# Designing an antibody Fv against YqfC

Target, the sporulation protein YqfC from Bacillota: MLEKLSGALELPQDVVLDLSRVILVGRLQLQVENHKGVIEFSPSRIRIATAHGEVIVTGTRLFISAIYEHEVLVSGQIDGLQLL

Starting Fv: VH: EVQLQESGPSLVKPSQTLSLTCSVTGDSISIGAWSWIRKFPGNKLEYMGYILTKGITQYHPSLKSRISITRDTSKNQYYLQLNSVTTEDTATYYCASTLIFVWGAGTTVTVSS VL: DIVLTQSPATLSVTPGDSVSLSCRASQSVDFVLHWYQQKSHESPRLLIKYASTLASGIPSRFSGSGSGTDFTLSINSVETEDFGMYFCQQGYTFPFTFGGGTKLEIK

The predicted pose of the binder on its target:
């Protein structure tokens, strides 16, 4: 599975190591790995900083269900996801 | 384990500035949301405000003209500054993590001449 | 500002009794209502978050229910360590606000 992806592996290692991983499970939960902190939180909108931009979650009944040094979980009814 | 500890003077004179420090261990203040909350005599609690990533702040409207919440991420500390205090600012002041609901021990500040 | 009204102001009970504490909001806070316990000379301790989610390390005799404007904290079989103040807090709209508290005391 993780064998040579030669096109993808031509990116500089420091760029690859500073990327965030965004995992959306249906419309119920969003996980952001390697986040740089929370910029905004509300029941309709949550903004999470990344090294190169932001992850913007919109919806209803949104809340941060867990936050750790390298991971944040957003739960609720997710209606939109914008990557800036 | 996240722990918060308030520090600062216990007595402040009217018209002066109240300055408090919250020292945080077990988590980085550069992530999450970090708040100041106070408890007046008589058990009334007031959510004064909080500071977010990149220094973004929210302040209670009644305090907006005289409150400042700042941080120093290199020391993992954040601060409360409340200008022009009166005896009505006498309270126990708490720092707290807004998103994980952990509170400091609290520090009692008396405003008196 | 959203006003949270807690009732009763004081609740006197014998250990072993089951009790319910009320928190009513002046307008909907959806599910974003938290419950805290504060004993004398201690900081507040989170009991219930988001109306009904039991906080880590809190005994299962505590439970929360409600949504919108009416919320209840229930304590099944009160123990001696449960006496103290209980506060609700809404986190739906800033400024976040607290109820006036309910004092749970020994009869």
């Amino acid at each position: 599975m993780l064998e040579k992806l030669s096109g993808a592996l031509e990116l500089p290692q420091d760029v690859v190591l500073d990327l965030s991983r965004v995992i959306l499970v249906g419309r119920l939960q969003l996980q952001v790995e390697n986040h740089k902190g929370v910029i905004e939180f509300s029941p309709s909108r949550i903004r999470i900083a990344t090294a190169h931009g932001e992850v913007i979650v919109t919806g209803t009944r949104l809340f941060i269900s867990a936050i750790y040094e390298h991971e944040v979980l957003v739960s609720g009814q997710i209606d939109g996801l914008q990557l800036l | 384990e996240v722990q918060l500890q308030e520090s600062g003077p216990s007595l402040v004179k009217p018209s002066q500035t109240l300055s408090l420090t919250c020292s945080v261990t077990g988590d980085s203040i550069s992530i999450g949301a970090w708040s100041w909350i106070r408890k007046f005599p008589g058990n009334k609690l007031e959510y004064m405000g909080y500071i977010l990533t990149k220094g973004i702040t929210q302040y209670h409207p009644s305090l907006k003209s005289r409150i400042s919440i700042t941080r120093d991420t290199s020391k993992n500390q954040y601060y409360l500054q409340l200008n022009s205090v009166t005896t009505e600012d006498t309270a126990t002041y708490y720092c707290a993590s807004t998103l994980i609901f952990v509170w400091g021990a609290g520090t009692t500040v008396t405003v008196s001449s | 500002d959203i006003v949270l009204t807690q009732s009763p102001a004081t609740l006197s009970v014998t250990p072993g009794d089951s009790v319910s504490l009320s928190c009513r909001a002046s307008q909907s806070v959806d599910f974003v209502l938290h419950w805290y316990q504060q004993k004398s000379h201690e900081s507040p301790r989170l009991l219930i978050k988001y109306a009904s989610t039991l906080a880590s390390g809190i005994p299962s005799r505590f439970s929360g229910s409600g949504s919108g404007t009416d919320f209840t904290l229930s304590i099944n079989s009160v123990e001696t360590e449960d006496f103290g103040m209980y506060f609700c807090q809404q986190g739906y709209t800033f400024p976040f606000t607290f109820g006036g508290g309910t004092k749970l005391e020994i009869k």

Binder residues carry a VH or VL label, and all others belong to the target. Numbering is sequential along each chain. All structures and effects on binding are computed, so they are plausible estimates rather than measurements.

The site centres on Phe41, which meets both antibody chains, and the hydrophobic Val38, Ile64 and Ile67. VH CDR1 faces His35, Gly37 and Glu69, while VL covers Pro43, Arg61 and Phe63. Each design mutates the baseline, the best sequence so far, which is initially the starting Fv.

## The VL contacts and the Phe41 patch

Design 1 is VL Asp30Leu + VL Tyr50Phe. The aspartate forms a salt bridge with Arg61, and the tyrosine lies against Phe63. Predicted affinity decreases sharply, and no reliable binding pose emerges. Leucine cannot pair with the arginine's charge, a likely cost, though the missing tyrosine hydroxyl may also matter.

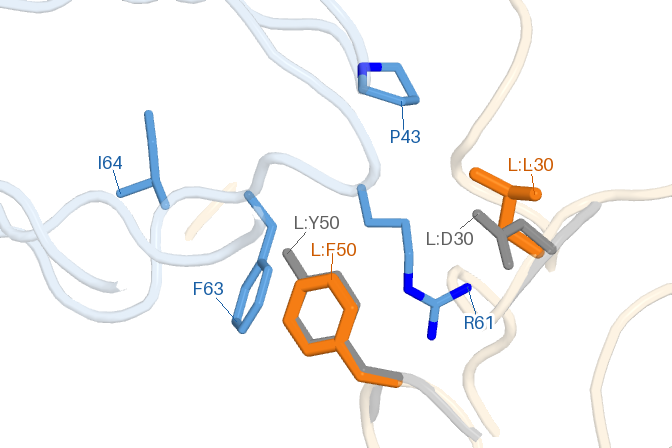
VL Asp30Leu + VL Tyr50Phe on the baseline pose, with old side chains gray, new ones orange, and target Pro43, Arg61, Phe63 and Ile64 blue. In every panel, a dashed line is a polar contact in that particular model; the text goes by what most predictions agree on, which may be fewer bonds.

Design 2, VH Thr98Ser + VL Phe31Met, changes a threonine that grazes Phe41 and a ring resting on Arg61 and Phe63. The predicted loss is large. The Fv has no settled placement, perhaps because flexible methionine is a poor substitute for a flat ring.

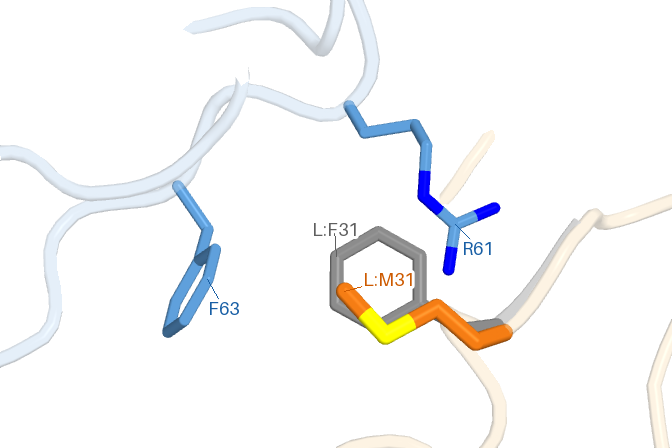
VL Phe31Met on the baseline pose, beside Arg61 and Phe63.

In design 3, VH Leu52Phe + VL Phe31Tyr, the original leucine contacts Phe41 and the original phenylalanine contacts Arg61 and Phe63. The modelled interface deteriorates severely, leaving the new contacts uncertain. Both side chains grow, so crowding is possible.

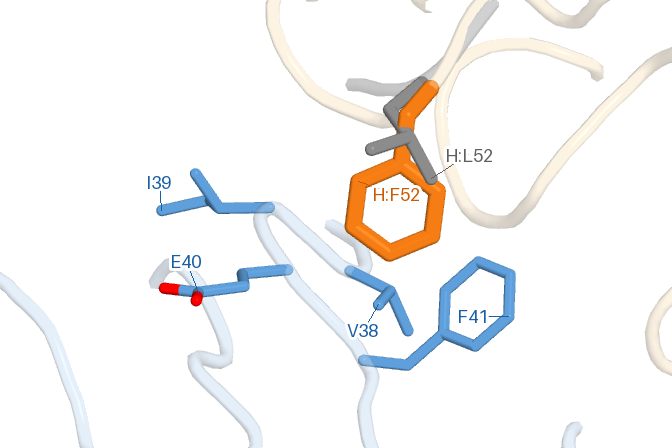
VH Leu52Phe on the baseline pose, along Val38 to Phe41.

Design 4, VH Ile100Tyr + VL Tyr92Arg, replaces an isoleucine that brushes Ile67 and a tyrosine covering Pro43. Predicted affinity decreases steeply, with no dependable pose. Aromatic rings pack well against proline, so losing this one may contribute.

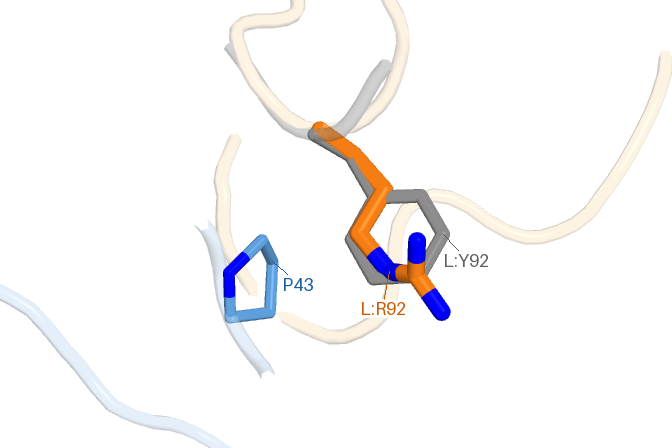
VL Tyr92Arg on the baseline pose, beside Pro43.

Design 5 is VH Ile100Gly + VL Phe96Tyr, at residues that skim Ile67 and press against Phe41, respectively. A large predicted loss follows, and the pose is uncertain. Glycine may loosen VH CDR3, or the added hydroxyl may sit poorly in a hydrophobic patch.

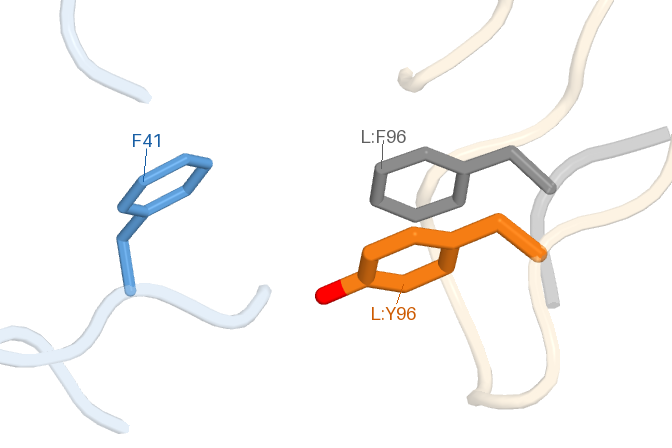
VL Phe96Tyr beside Phe41.

Design 6, VH Tyr50Phe + VL Phe31Asp, alters the VH ring on Phe41 and the VL ring on Arg61 and Phe63. The modelled interface deteriorates badly and yields no trustworthy contacts. Aspartate could in principle attract Arg61, but probably cannot replace aromatic packing. The VH mutation's share is unknown.

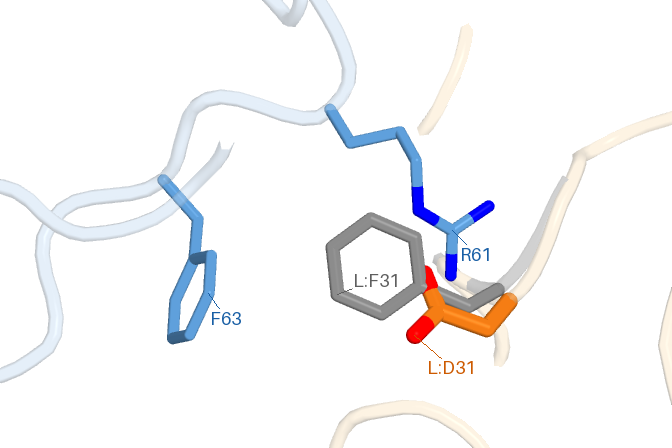
VL Phe31Asp on the baseline pose, facing Arg61 and Phe63.

Design 7, VL Phe31Glu + VL Tyr92Pro, exchanges the ring on Arg61 and Phe63 and the one on Pro43. Predicted affinity decreases greatly, and the Fv cannot be placed reliably. Removing both rings plausibly strips away much of VL's packing surface.

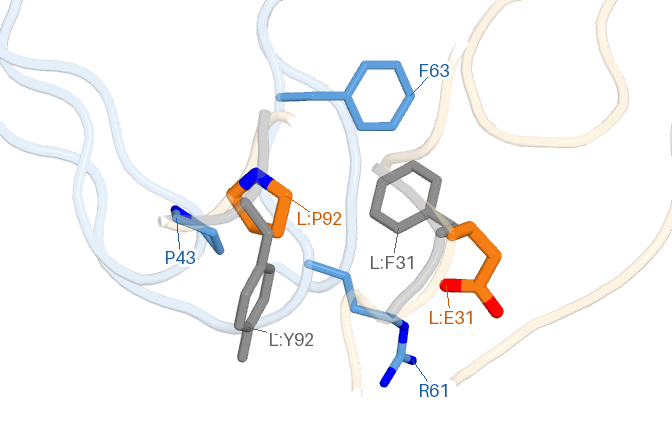
VL Phe31Glu + VL Tyr92Pro with Pro43, Arg61 and Phe63.

## The VH loops and the surface around Val38

In design 8, VH Ala33Met + VH Leu99Trp, the alanine touches Phe41 and the leucine sits among Val38, Phe41, Ile64 and Ile67. The result is a heavy predicted loss without a clear pose. This central patch may lack room for so much added bulk.

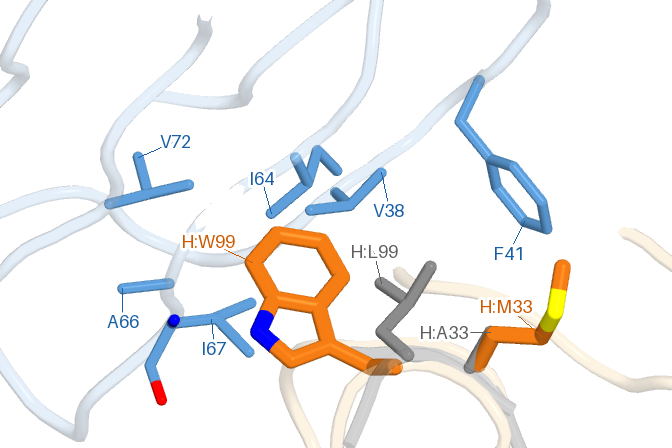
VH Ala33Met + VH Leu99Trp on the baseline pose, near Val38, Phe41, Ile64 and Ile67.

Design 9 is VH Ile31Asn + VH Gly32Lys. The isoleucine lies across His35, Gly37 and Glu69, while the glycine just reaches Gly37, Val38 and Ile67. Predicted affinity decreases sharply, and the contacts are unresolved. Asparagine offers less nonpolar surface, and lysine may be too long for the glycine's place.

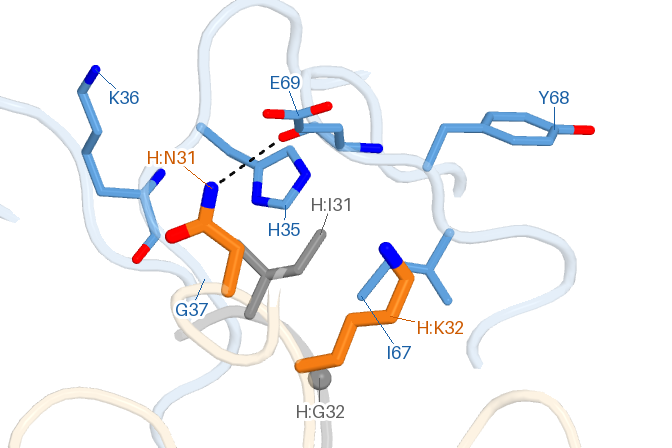
VH Ile31Asn + VH Gly32Lys with His35 to Gly37 and Ile67 to Glu69.

Design 10, VH Ile31Ser + VH Ile100Arg, changes the same isoleucine on His35, Gly37 and Glu69, plus the one brushing Ile67. The modelled interface deteriorates. Arginine hydrogen-bonds to the Ile67 backbone and lies against Tyr68, but serine only skims His35, Lys36 and Gly37. The lost packing may outweigh the new contacts.

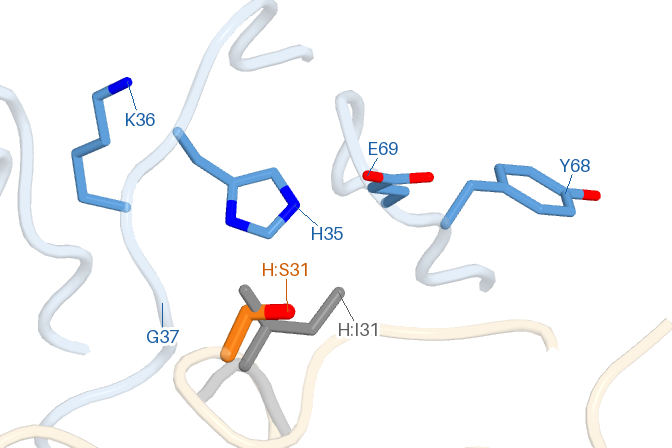
VH Ile31Ser near His35, Lys36, Gly37, Tyr68 and Glu69.

Design 11, VH Leu52Phe + VH Ile56Phe, replaces the leucine on Phe41 and an isoleucine at the edge of Ile39. The predicted loss is large, with no credible pose. VH Leu52Phe also appears in design 3, suggesting that a ring fits poorly here, although neither design isolates it.

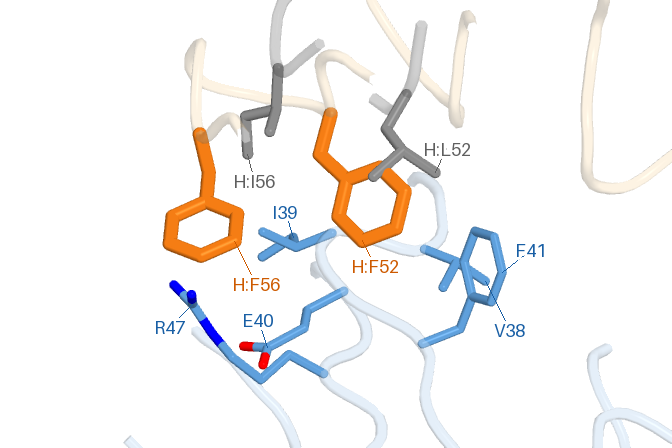
VH Leu52Phe + VH Ile56Phe with Val38 to Phe41 and Arg47.

## The CDR1 loops

Design 12 is VH Ser30Tyr + VL Phe31Tyr. The serine lightly touches Lys36 and Gly37, and the phenylalanine rests on Arg61 and Phe63. Predicted affinity decreases. Yet VH Tyr30 packs against Lys36, VH Leu52 reaches Ile39, and VL Tyr31 keeps the ring's contacts while hydrogen-bonding to the Arg61 backbone. These contacts do not explain the loss.

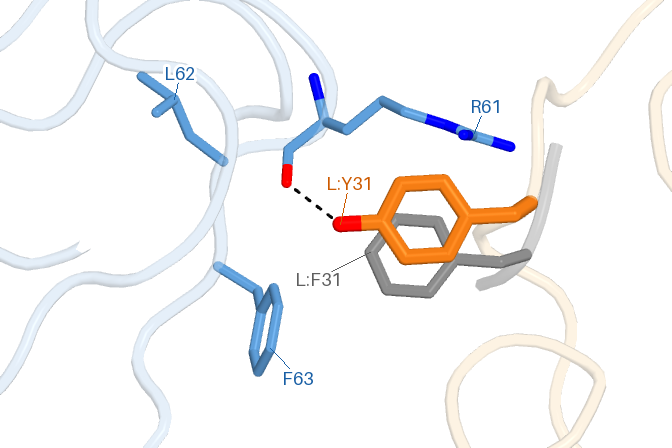
VL Phe31Tyr beside Arg61, Leu62 and Phe63.

Design 13, VH Gly32Ser + VL Lys49Ser, changes the glycine bordering Gly37, Val38 and Ile67, and a framework lysine that grazes Ser65. Predicted affinity increases, and both mutations enter the baseline. VH Ser32 only brushes Ile67 and VL Ser49 has no steady contact, but VH Ile31 gains packing against Ile67 and a backbone-to-backbone hydrogen bond with Val38. The benefit may come indirectly from a reseated VH CDR1, though neither mutation can be credited alone.

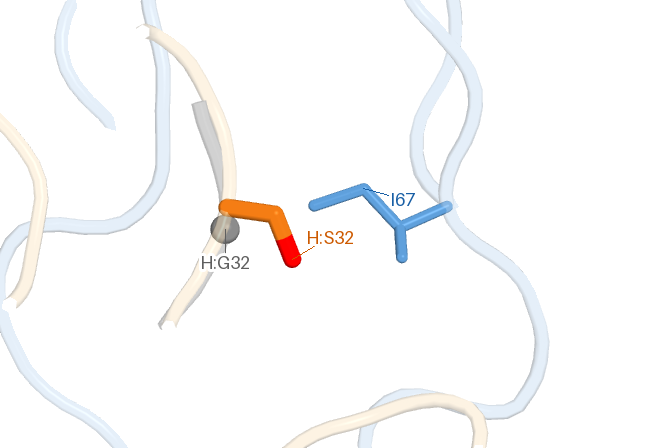
VH Gly32Ser beside Ile67.

## Around the Ile39 to Phe41 strand

Design 14, VH Leu52Trp + VL Phe31Asp, revisits the leucine on Phe41 and the ring on Arg61 and Phe63. The modelled interface deteriorates drastically and has no reliable pose. Both mutations echo earlier predicted losses, consistent with excess bulk at VH 52, missing packing at VL 31, or both.

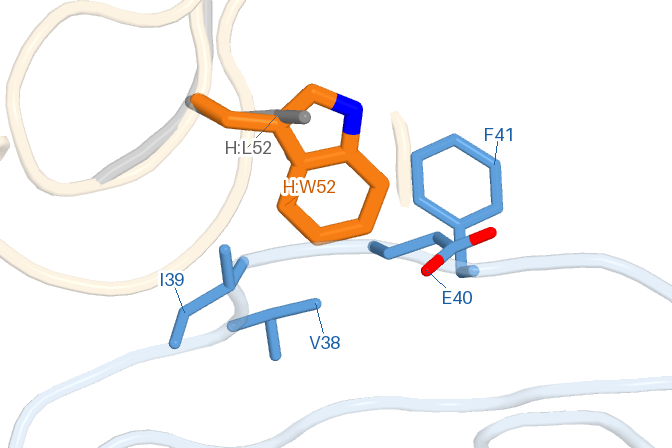
VH Leu52Trp on the baseline pose, along Val38 to Phe41.

Design 15 is VH Asp27Pro + VH Leu52Ile. The aspartate lies near the likewise negative Glu69, and the leucine contacts Phe41. There is a predicted gain, and both mutations are carried forward. VH Ile52 spans Val38, Ile39 and Phe41, VH Pro27 grazes Glu69, and the VH Ser28 backbone hydrogen-bonds to that glutamate. VH Thr53 gains packing against Val38 and Ile39 but loses its backbone-to-backbone bond with Val38, and VH Thr98 loses its packing against Phe41. Relief of charge repulsion and a better fit of β-branched isoleucine along the strand may both contribute.

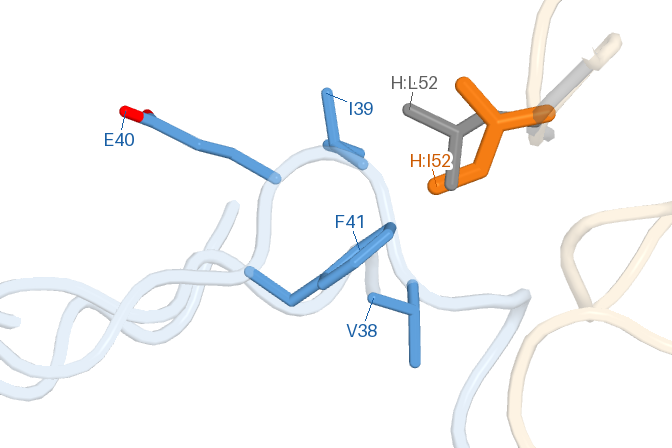
VH Leu52Ile along Val38 to Phe41.

Design 16, VH Ile56Leu + VH Leu99Ile, swaps isomers at the edge of Ile39 and within the patch of Val38, Phe41, Ile64 and Ile67. Predicted affinity is essentially unchanged, so the baseline stays. VH Leu56 still only skims Ile39, and VH Ile99 keeps the leucine's contacts except Ile67. Packing also lapses between VH Thr53 and Val38 and between VL Phe96 and Phe41. Conserving size and hydrophobicity may preserve enough of the core to tolerate these changes.

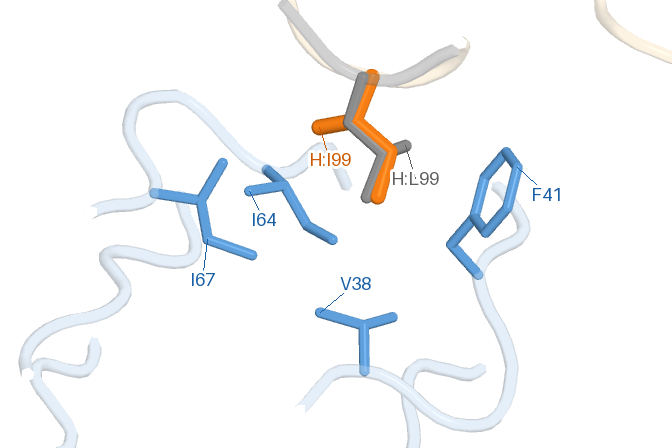
VH Leu99Ile among Val38, Phe41, Ile64 and Ile67.

## The whole interface

Design 15 is the best overall, with a large predicted gain over the start. It carries VH Asp27Pro + VH Gly32Ser + VH Leu52Ile + VL Lys49Ser.

Final Fv: VH: EVQLQESGPSLVKPSQTLSLTCSVTGPSISISAWSWIRKFPGNKLEYMGYIITKGITQYHPSLKSRISITRDTSKNQYYLQLNSVTTEDTATYYCASTLIFVWGAGTTVTVSS VL: DIVLTQSPATLSVTPGDSVSLSCRASQSVDFVLHWYQQKSHESPRLLISYASTLASGIPSRFSGSGSGTDFTLSINSVETEDFGMYFCQQGYTFPFTFGGGTKLEIK

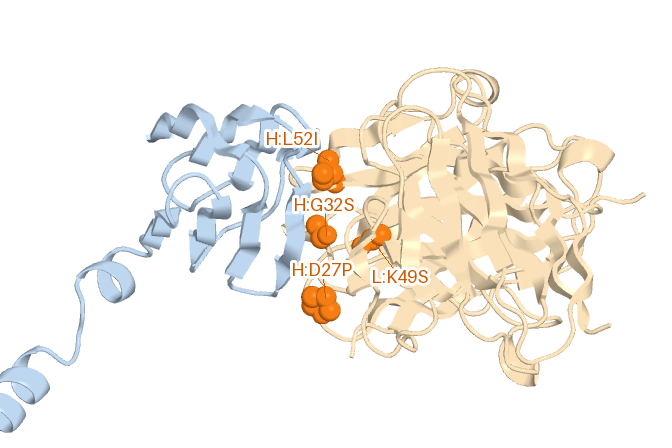
The final complex, with YqfC pale blue, the Fv pale orange, and side chains that differ from the start as orange spheres.

The predictions favor medium-sized aliphatic side chains on VH: Ile52 along Val38, Ile39 and Phe41, leucine or isoleucine at VH 99 in the hydrophobic patch, and VH Ile31 across His35, Gly37 and Glu69. They also favor keeping the surrounding aromatics, with VH Tyr50 and VL Phe96 on Phe41, VL Phe31 and VL Tyr50 on Phe63, and VL Tyr92 on Pro43.

Polar contacts complete the modelled interface. VH Ile31 and VH Thr53 hydrogen-bond to the Val38 backbone, and VH Ser28 to Glu69. Salt bridges join VL Asp30 to Arg61 and VH Lys54 to target Glu54.

The predictions disfavor aromatics at VH 52, added bulk at VH 33 and 99, small polar residues at VH 31, replacement of VL Phe31 or VL Tyr92, and probably negative charge near Glu69. Since all mutations come in pairs, each single-position preference remains an inference.